Designing a minibinder against the KH-like domain of GTPase Der

The target was the KH-like domain of the GTPase Der from Pelodictyon phaeoclathratiforme.

Target sequence: RKISTSVLNKFLEEALSHTHPSTKSGKELKIKYMTQINAAWPVFAFFCNDPLLVQANFRKFLENKLREHFSLEGVPISMRFMQK

Starting binder sequence: SSEKEEKEAEEKVEEIIEEGDNYLDVLQEFIDEKRASARSERDEKIVKDSEKDKADIEKDFKDAVKGRELEKAEKELEKLDKDVSAVVAVPMQ

The two are predicted to dock like this:
């Protein structure tokens, strides 16, 4: 299943509209864009200002939102955070 | 207006080119990960082949979108998606 980049980025905007992820340094994490590549399973790539700012609680929050929105419960997926 | 439609088509082509560059960036991350985990001559050959495949894929995509025609760019982005996915899927030993 390939979810269009337009749909993914609408989801991203909605998921982050009232959530400001905290970071240990206090620097603001900004996720600018996401896309999907299908390998052995779906890979969701998130392009952000600094991947090192992504904390485990935020990653889990985003994973849960992604799985709920696209009905991916029990589906193996990969999430990668890349600097842009 | 037809001027508005041309502008919207050009904007879509620009978005397609940017998305293609993002696919290539993801492919490079996977290749870098494979390089870091390579433990054998077979693993090293997979990495070298993947780098060559990425260079070929990138050249083909960029050549194909030079004309900035929306329908062709859409087809080439779909092809790029498949090509990148195939390289990412190659398992390491």
């Amino acid at each position: 299943r390939k979810i269009s980049t337009s749909v993914l980025n609408k989801f991203l905007e909605e998921a982050l509209s009232h959530t400001h992820p905290s970071t240990k340094s206090g620097k603001e994490l900004k996720i600018k864009y996401m896309t999907q590549i299908n390998a052995a399973w779906p890979v969701f790539a998130f392009f952000c200002n600094d991947p090192l700012l992504v904390q485990a609680n935020f990653r889990k929050f985003l994973e849960n939102k992604l799985r709920e929105h696209f009905s991916l419960e029990g589906v193996p997926i990969s999430m990668r955070f890349m600097q842009k | 207006s037809s001027e508005k439609e041309e502008k919207e088509a050009e904007e879509k082509v620009e978005e397609i080119i940017e998305e293609g560059d993002n696919y290539l960036d993801v492919l490079q991350e996977f290749i870098d990960e494979k390089r870091a985990s390579a433990r054998s001559e077979r693993d090293e050959k997979i990495v070298k082949d993947s780098e060559k495949d990425k260079a070929d894929i990138e050249k083909d995509f960029k050549d194909a979108v030079k004309g900035r025609e929306l329908e062709k760019a859409e087809k080439e982005l779909e092809k790029l998606d498949k090509d990148v996915s195939a390289v990412v899927a190659v398992p390491m030993q």

All structures, and every rise or fall in binding, were predicted by computation, and none was checked by experiment.

The first step changed asparagine 22 to tyrosine, tyrosine 23 to histidine and glutamate 29 to aspartate in the binder's first helix. Predicted affinity fell sharply. Originally, Asn22 had rested against the target's Tyr33 and Phe47 and hydrogen-bonded to its Lys84. Tyr23 had covered target Thr35 and Ile37 and hydrogen-bonded to Lys2, while Glu29 had formed a salt bridge with target Arg80. The variant could not be placed reliably on the target, and no single replacement could be blamed. The starting design remained the baseline.

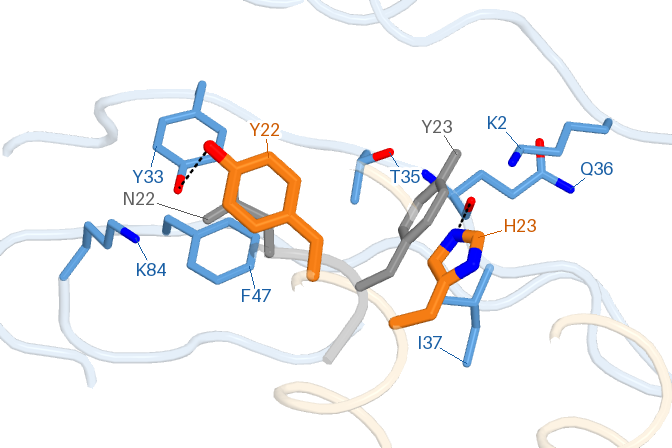
Tyrosine 23 to histidine and asparagine 22 to tyrosine, with old side chains gray, new ones orange, and target residues including Tyr33, Ile37 and Phe47 blue. Throughout, dashed lines are the polar contacts of just the one model drawn; only those that persist from model to model count as bonds in the text.

The next step took asparagine 22 to proline and glutamate 29 to tyrosine, along with aspartate 81 to phenylalanine in the binder's third helix. It gave a predicted gain and became the baseline. The binder shifted, setting Pro22 against target Tyr33 and Thr35, Tyr29 against target Met82, and Phe81 against target Lys2. Positions 29 and 81 gave up their salt bridges, but binder Glu19 gained one with target Lys2, as well as a hydrogen bond to the backbone of target Thr5. Rings may have suited this surface better than the old polar groups, although their separate effects were unresolved.

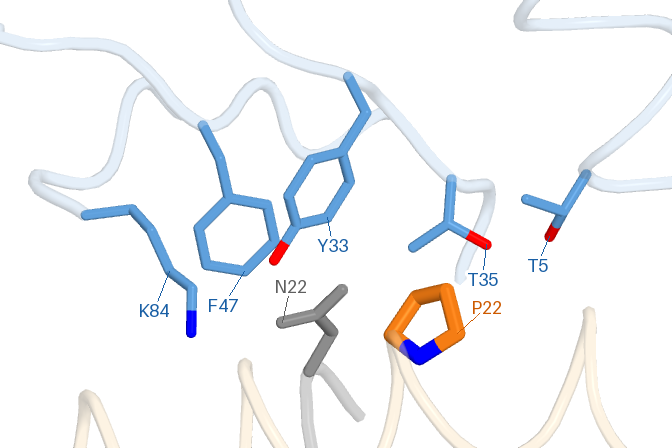
Asparagine 22 to proline, with target Thr5, Tyr33, Thr35, Phe47 and Lys84.

Changing the binder's phenylalanine 81 to glutamine was predicted to improve binding, and the replacement was carried forward. Phe81 had leaned on target Lys2, whereas Gln81 made no lasting contact, so the contacts did not explain the gain. Perhaps a polar side chain was better accommodated at the edge of the interface.

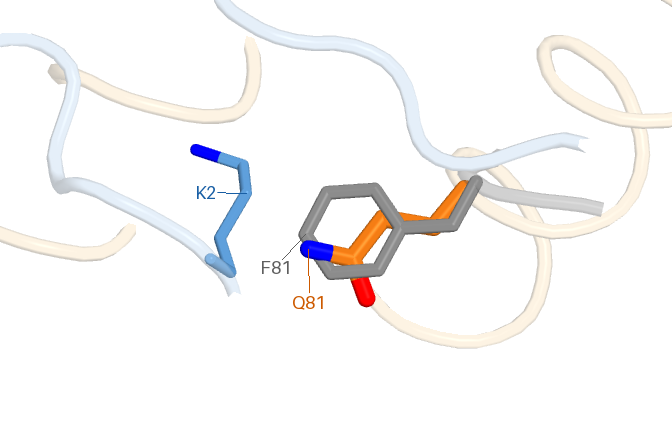
Phenylalanine 81 to glutamine, with target Lys2.

Lysine 12 to arginine and isoleucine 17 to lysine, in the binder's first helix, brought a large predicted loss. Neither original residue had steadily touched the target, yet the variant had no dependable binding position. Putting a charge in place of hydrophobic Ile17 may have disturbed the binder's own fold.

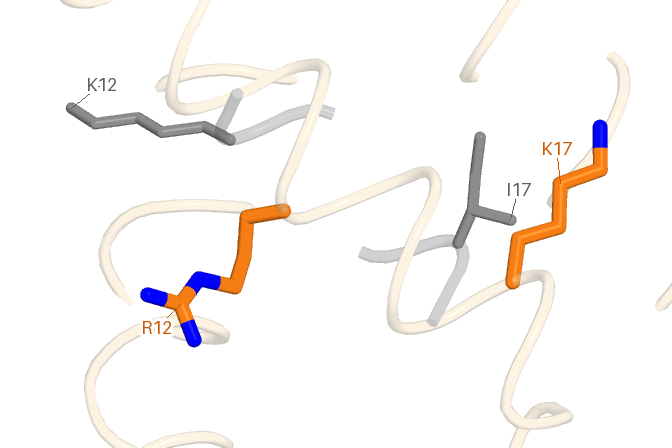
Lysine 12 to arginine and isoleucine 17 to lysine, with the old binder overlaid on the new pose and no target residue nearby.

In the binder's third helix, valine 84 to arginine and valine 88 to aspartate came out far behind in the prediction. In the baseline, both valines lay against target Ile37, and Val88 also touched target Val43 and hydrogen-bonded through its backbone to target Arg80. No convincing complex emerged, plausibly because charged groups are costly to bury against a hydrophobic patch.

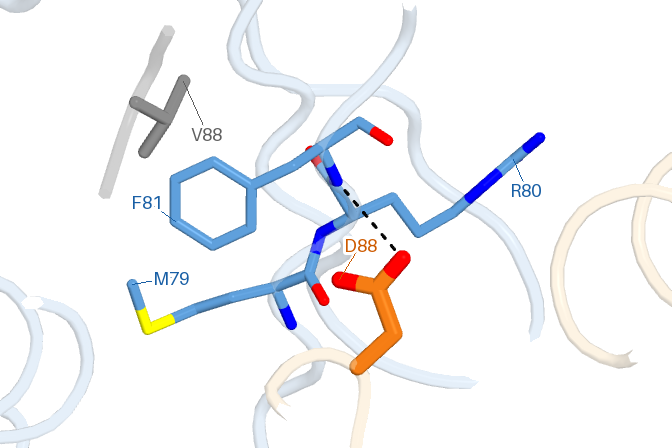
Valine 88 to aspartate, with target Met79, Arg80 and Phe81 and the old binder overlaid on the new pose.

Another step changed the binder's glutamine 81 to histidine, and predicted affinity fell steeply. Gln81 had no stable target contact to lose, and the variant's placement was too uncertain to offer an explanation. The baseline kept its glutamine.

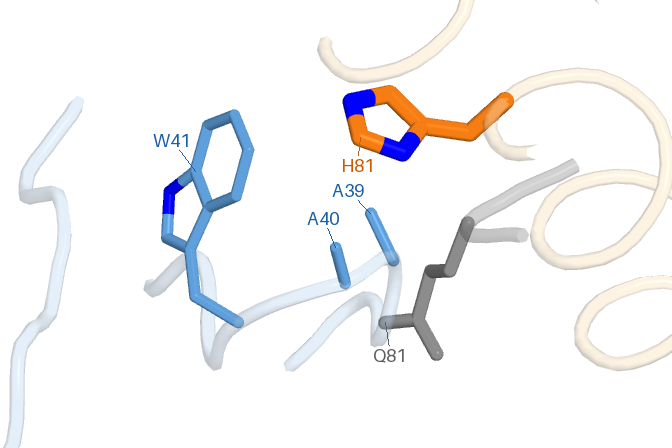
Glutamine 81 to histidine, with target Ala39, Ala40 and Trp41 and the old binder superimposed on the new pose.

On its own, valine 88 to glutamine was predicted to impair binding severely. Binder Val88 had nestled against target Ile37 and Val43, and with glutamine there the binder found no well-defined position. Since glutamine is neutral, this suggested that a longer, polar side chain could upset the patch even without a charge.

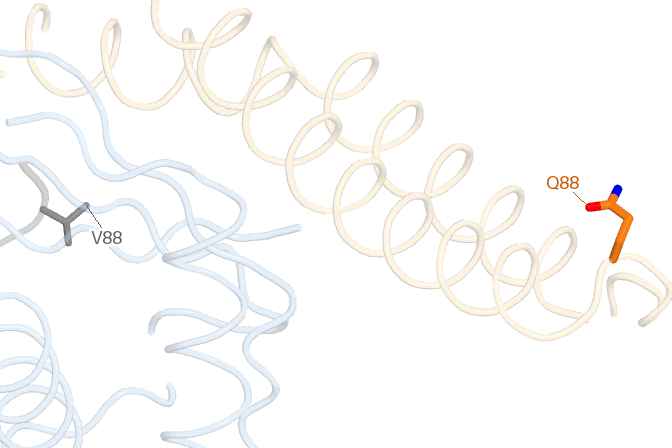
Valine 88 to glutamine, with the old binder superimposed on the new pose and no target residue in range.

Changing proline 22 to histidine in the binder produced a large predicted loss. His22 still touched target Tyr33 but exchanged Thr35 for Phe47 and Lys84, much like the original asparagine. Binder Tyr23 and Val26 picked up contacts, but Glu19 lost its salt bridge to target Lys2 and its bond to the Thr5 backbone, and Asp25 lost its hydrogen bond to target Tyr33. The compact proline probably seated the helix so that these neighboring polar interactions could form.

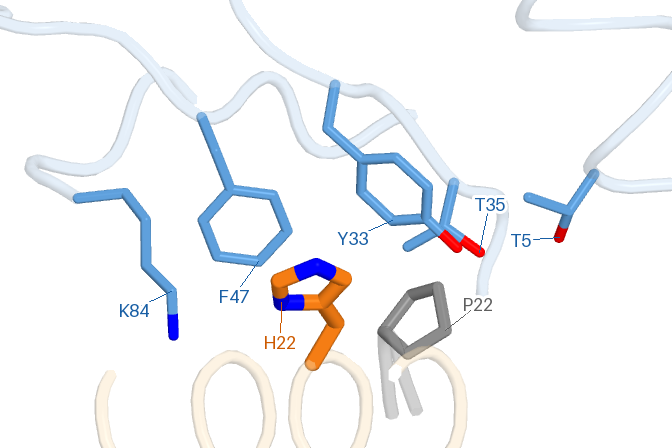
Proline 22 to histidine, with target Thr5, Tyr33, Thr35, Phe47 and Lys84.

The following step combined glutamate 19 to histidine, valine 26 to tryptophan and phenylalanine 30 to glutamate in the binder's first helix. It was predicted to diminish binding greatly. Glu19 had held target Lys2 and Thr5, Val26 had fitted among target Ile37, Phe47 and Met82, and Phe30 had also touched that methionine. With no trustworthy complex to inspect, the lost salt bridge, the bulky tryptophan and the new charge beside a nonpolar surface all remained possible causes.

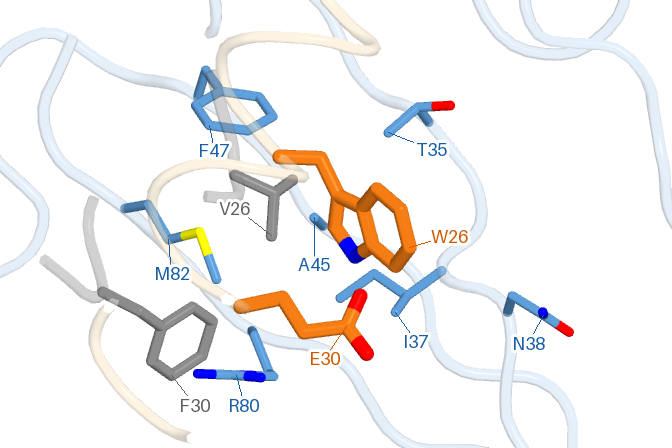
Valine 26 to tryptophan and phenylalanine 30 to glutamate, with target residues including Ile37, Phe47, Arg80 and Met82.

Lysine 54 to leucine, in the binder's second helix, was then paired with glutamine 81 to histidine. Predicted affinity rose, and both replacements entered the baseline. Unlike the glutamine, His81 lay against target Asn38 and hydrogen-bonded to its backbone. Position 54 made no regular contact with the target before or after. Because the same histidine had fared so poorly alone, its effect evidently depended on the residue at 54. Leucine favors helices and may have steadied the bundle, but it was never tried by itself.

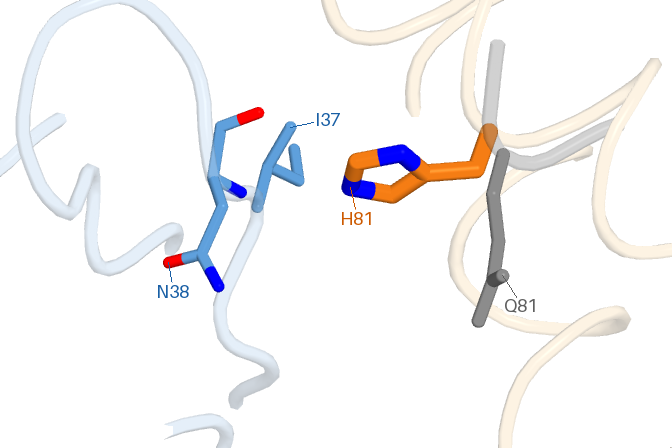
Glutamine 81 to histidine, with target Ile37 and Asn38.

Valine 26 to isoleucine came out slightly behind in the prediction and was not kept. Binder Ile26 met the same target residues as valine, namely Ile37, Phe47 and Met82. Elsewhere the third helix added contacts, while binder Asp25 stopped packing against target Lys84. The extra carbon may have mildly crowded a site that valine already filled.

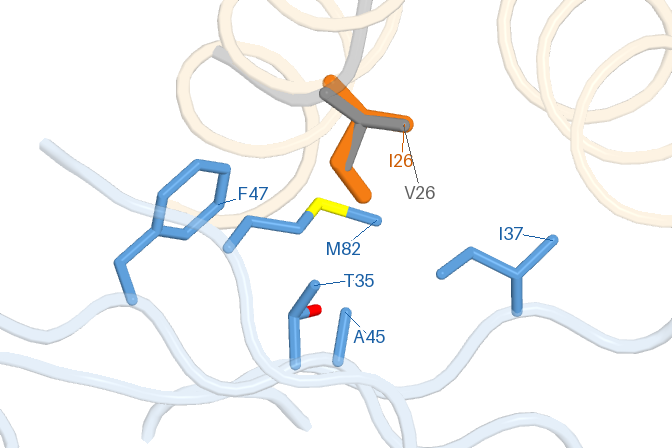
Valine 26 to isoleucine, with target Thr35, Ile37, Ala45, Phe47 and Met82.

Glutamine 28 to arginine and glutamate 44 to alanine, in the binder's first and second helices, left predicted affinity about the same. Neither position engaged the target consistently in either design, which probably explained why the shift toward positive charge mattered little. The baseline stood.

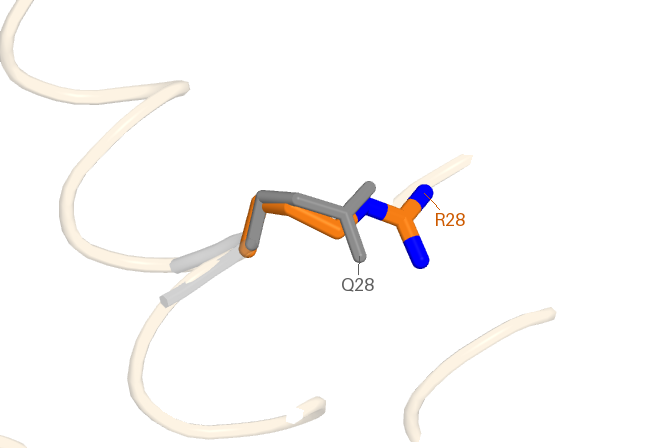
Glutamine 28 to arginine, with no target residue close enough to show.

A further step changed the binder's aspartate 25 to methionine, valine 26 to tryptophan and valine 84 to methionine. The predicted loss was large. Asp25 had hydrogen-bonded to target Tyr33 and formed a salt bridge with target Lys84, roles that methionine is ill suited to fill. Both valines had touched target Ile37, where larger residues might have held the helices away. The variant's docking was unreliable, and although Trp26 had now appeared in two heavy losses, it was isolated in neither.

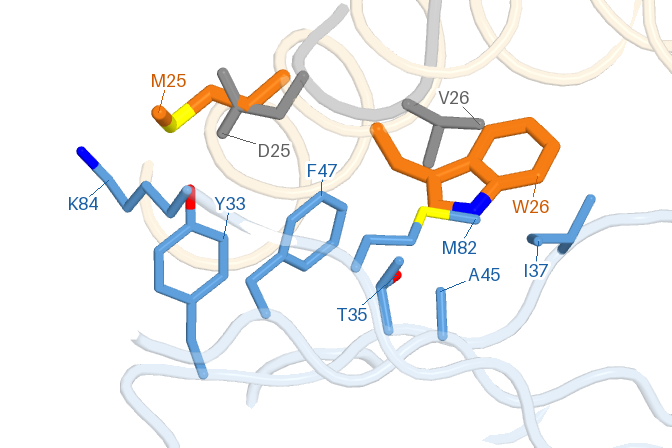
Valine 26 to tryptophan and aspartate 25 to methionine, with target residues including Tyr33, Ile37, Phe47 and Lys84.

Together, tyrosine 23 to leucine, tyrosine 29 to tryptophan and valine 88 to glutamate were predicted to impair binding heavily. Binder Tyr23 had covered target Thr35 and Ile37 and hydrogen-bonded to the Gln36 backbone, whereas Leu23 only grazed Thr35 and Gln36. Trp29 kept the contact with target Met82 and added Arg80. Glu88 abandoned target Ile37 and Val43 for a salt bridge with that arginine, which binder Glu33 also engaged, while His81 lost its hold on target Asn38. The new charge pairs apparently could not repay the lost packing and backbone hydrogen bonds.

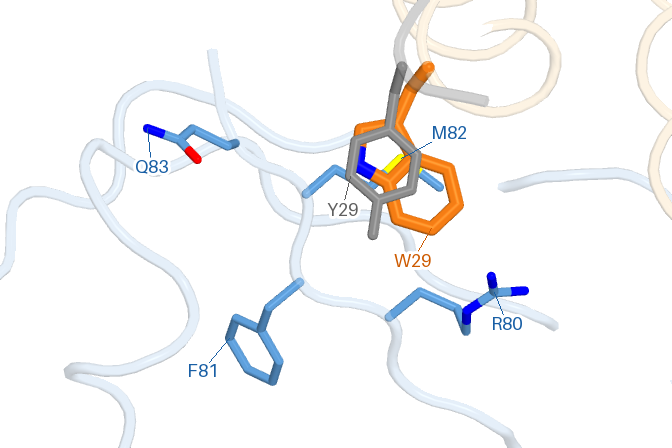
Tyrosine 29 to tryptophan, with target Arg80, Phe81, Met82 and Gln83.

Aspartate 60 to glutamate, in the binder's second helix, came out about level in the prediction and was not adopted. It preserved the charge at a position with no sustained target contact. Binder His81 gained a contact with target Ile37 and Tyr23 lost one with target Thr35, to no clear net effect.

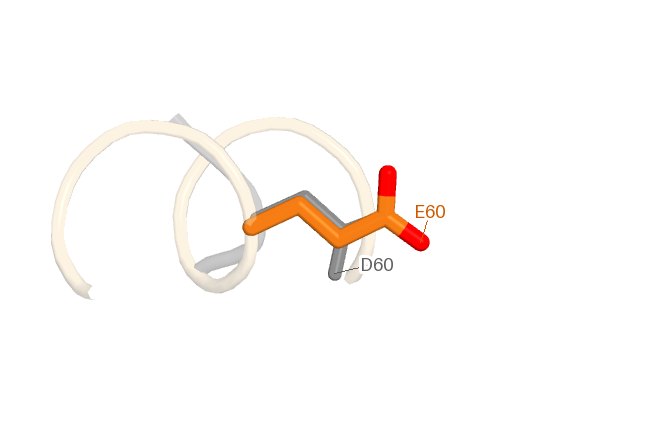
Aspartate 60 to glutamate, with no target residue nearby.

With glutamate 78 to aspartate, in the binder's third helix, predicted affinity was essentially unchanged, and the baseline was retained. Neither acid held on to the target. Binder His81, Ser85 and Met92 gained contacts with target Ile37, Ala39 and Arg80, respectively, a reminder that added contacts need not mean stronger predicted binding.

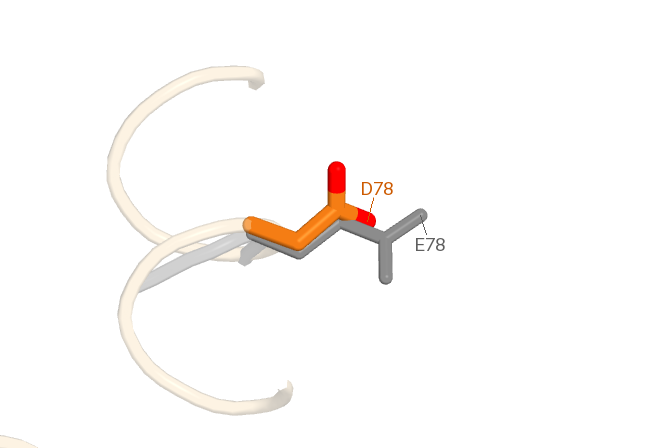
Glutamate 78 to aspartate, with no target residue in range.

Changing the binder's aspartate 25 to serine was predicted to diminish binding, so aspartate stayed. Ser25 still hydrogen-bonded to target Tyr33 and touched Phe47, but it offered target Lys84 a hydrogen bond in place of a salt bridge. Despite new packing elsewhere, binder Val88 also lost its backbone bond to target Arg80. The comparison suggested that the negative charge at position 25 contributed something beyond hydrogen bonding.

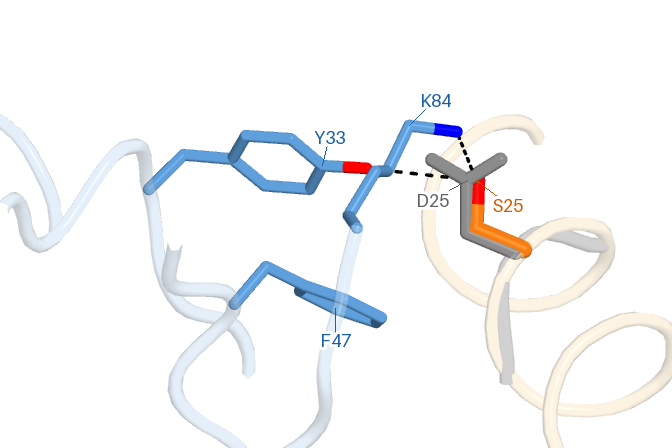
Aspartate 25 to serine, with target Tyr33, Phe47 and Lys84.

The best design overall carried asparagine 22 to proline, glutamate 29 to tyrosine, lysine 54 to leucine and aspartate 81 to histidine. It came out far ahead of the start in the prediction, with a confidently modelled interface.

Final binder sequence: SSEKEEKEAEEKVEEIIEEGDPYLDVLQYFIDEKRASARSERDEKIVKDSEKDLADIEKDFKDAVKGRELEKAEKELEKLHKDVSAVVAVPMQ

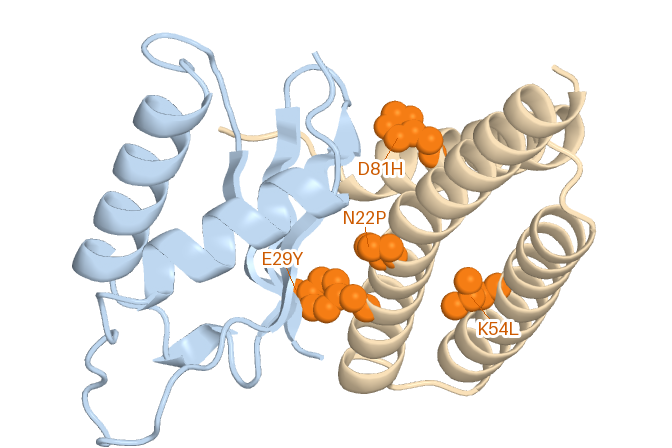
The whole final complex, with the target pale blue, the binder pale orange, and side chains that differ from the start as orange spheres.

The predictions favored a binder that covered the target's hydrophobic strand residues Ile37, Val43, Phe47 and Met82 with its first and third helices. Compact valines at binder positions 26, 84 and 88 gathered around target Ile37, joined by Tyr23, while aromatic Tyr29 and Phe30 lay on target Met82. Proline was preferred to histidine at position 22, against target Tyr33 and Thr35. Around this center, the favored design paired acidic Glu19 and Asp25 with target Lys2 and Lys84, and reached the target backbone with hydrogen bonds from Tyr23 to Gln36 and from His81 and Ser85 to Asn38. His81 was favored only in the company of Leu54.

The predictions argued against a polar side chain at binder position 88, removal of the charge at 25 and, mildly, even a little extra bulk at 26. Combinations that put tryptophan at 26, enlarged Val84, removed Tyr23 or placed a charge at 17 also fared badly, although those replacements were not tested singly. Salt bridges to target Arg80 appeared dispensable and were no substitute for close nonpolar packing.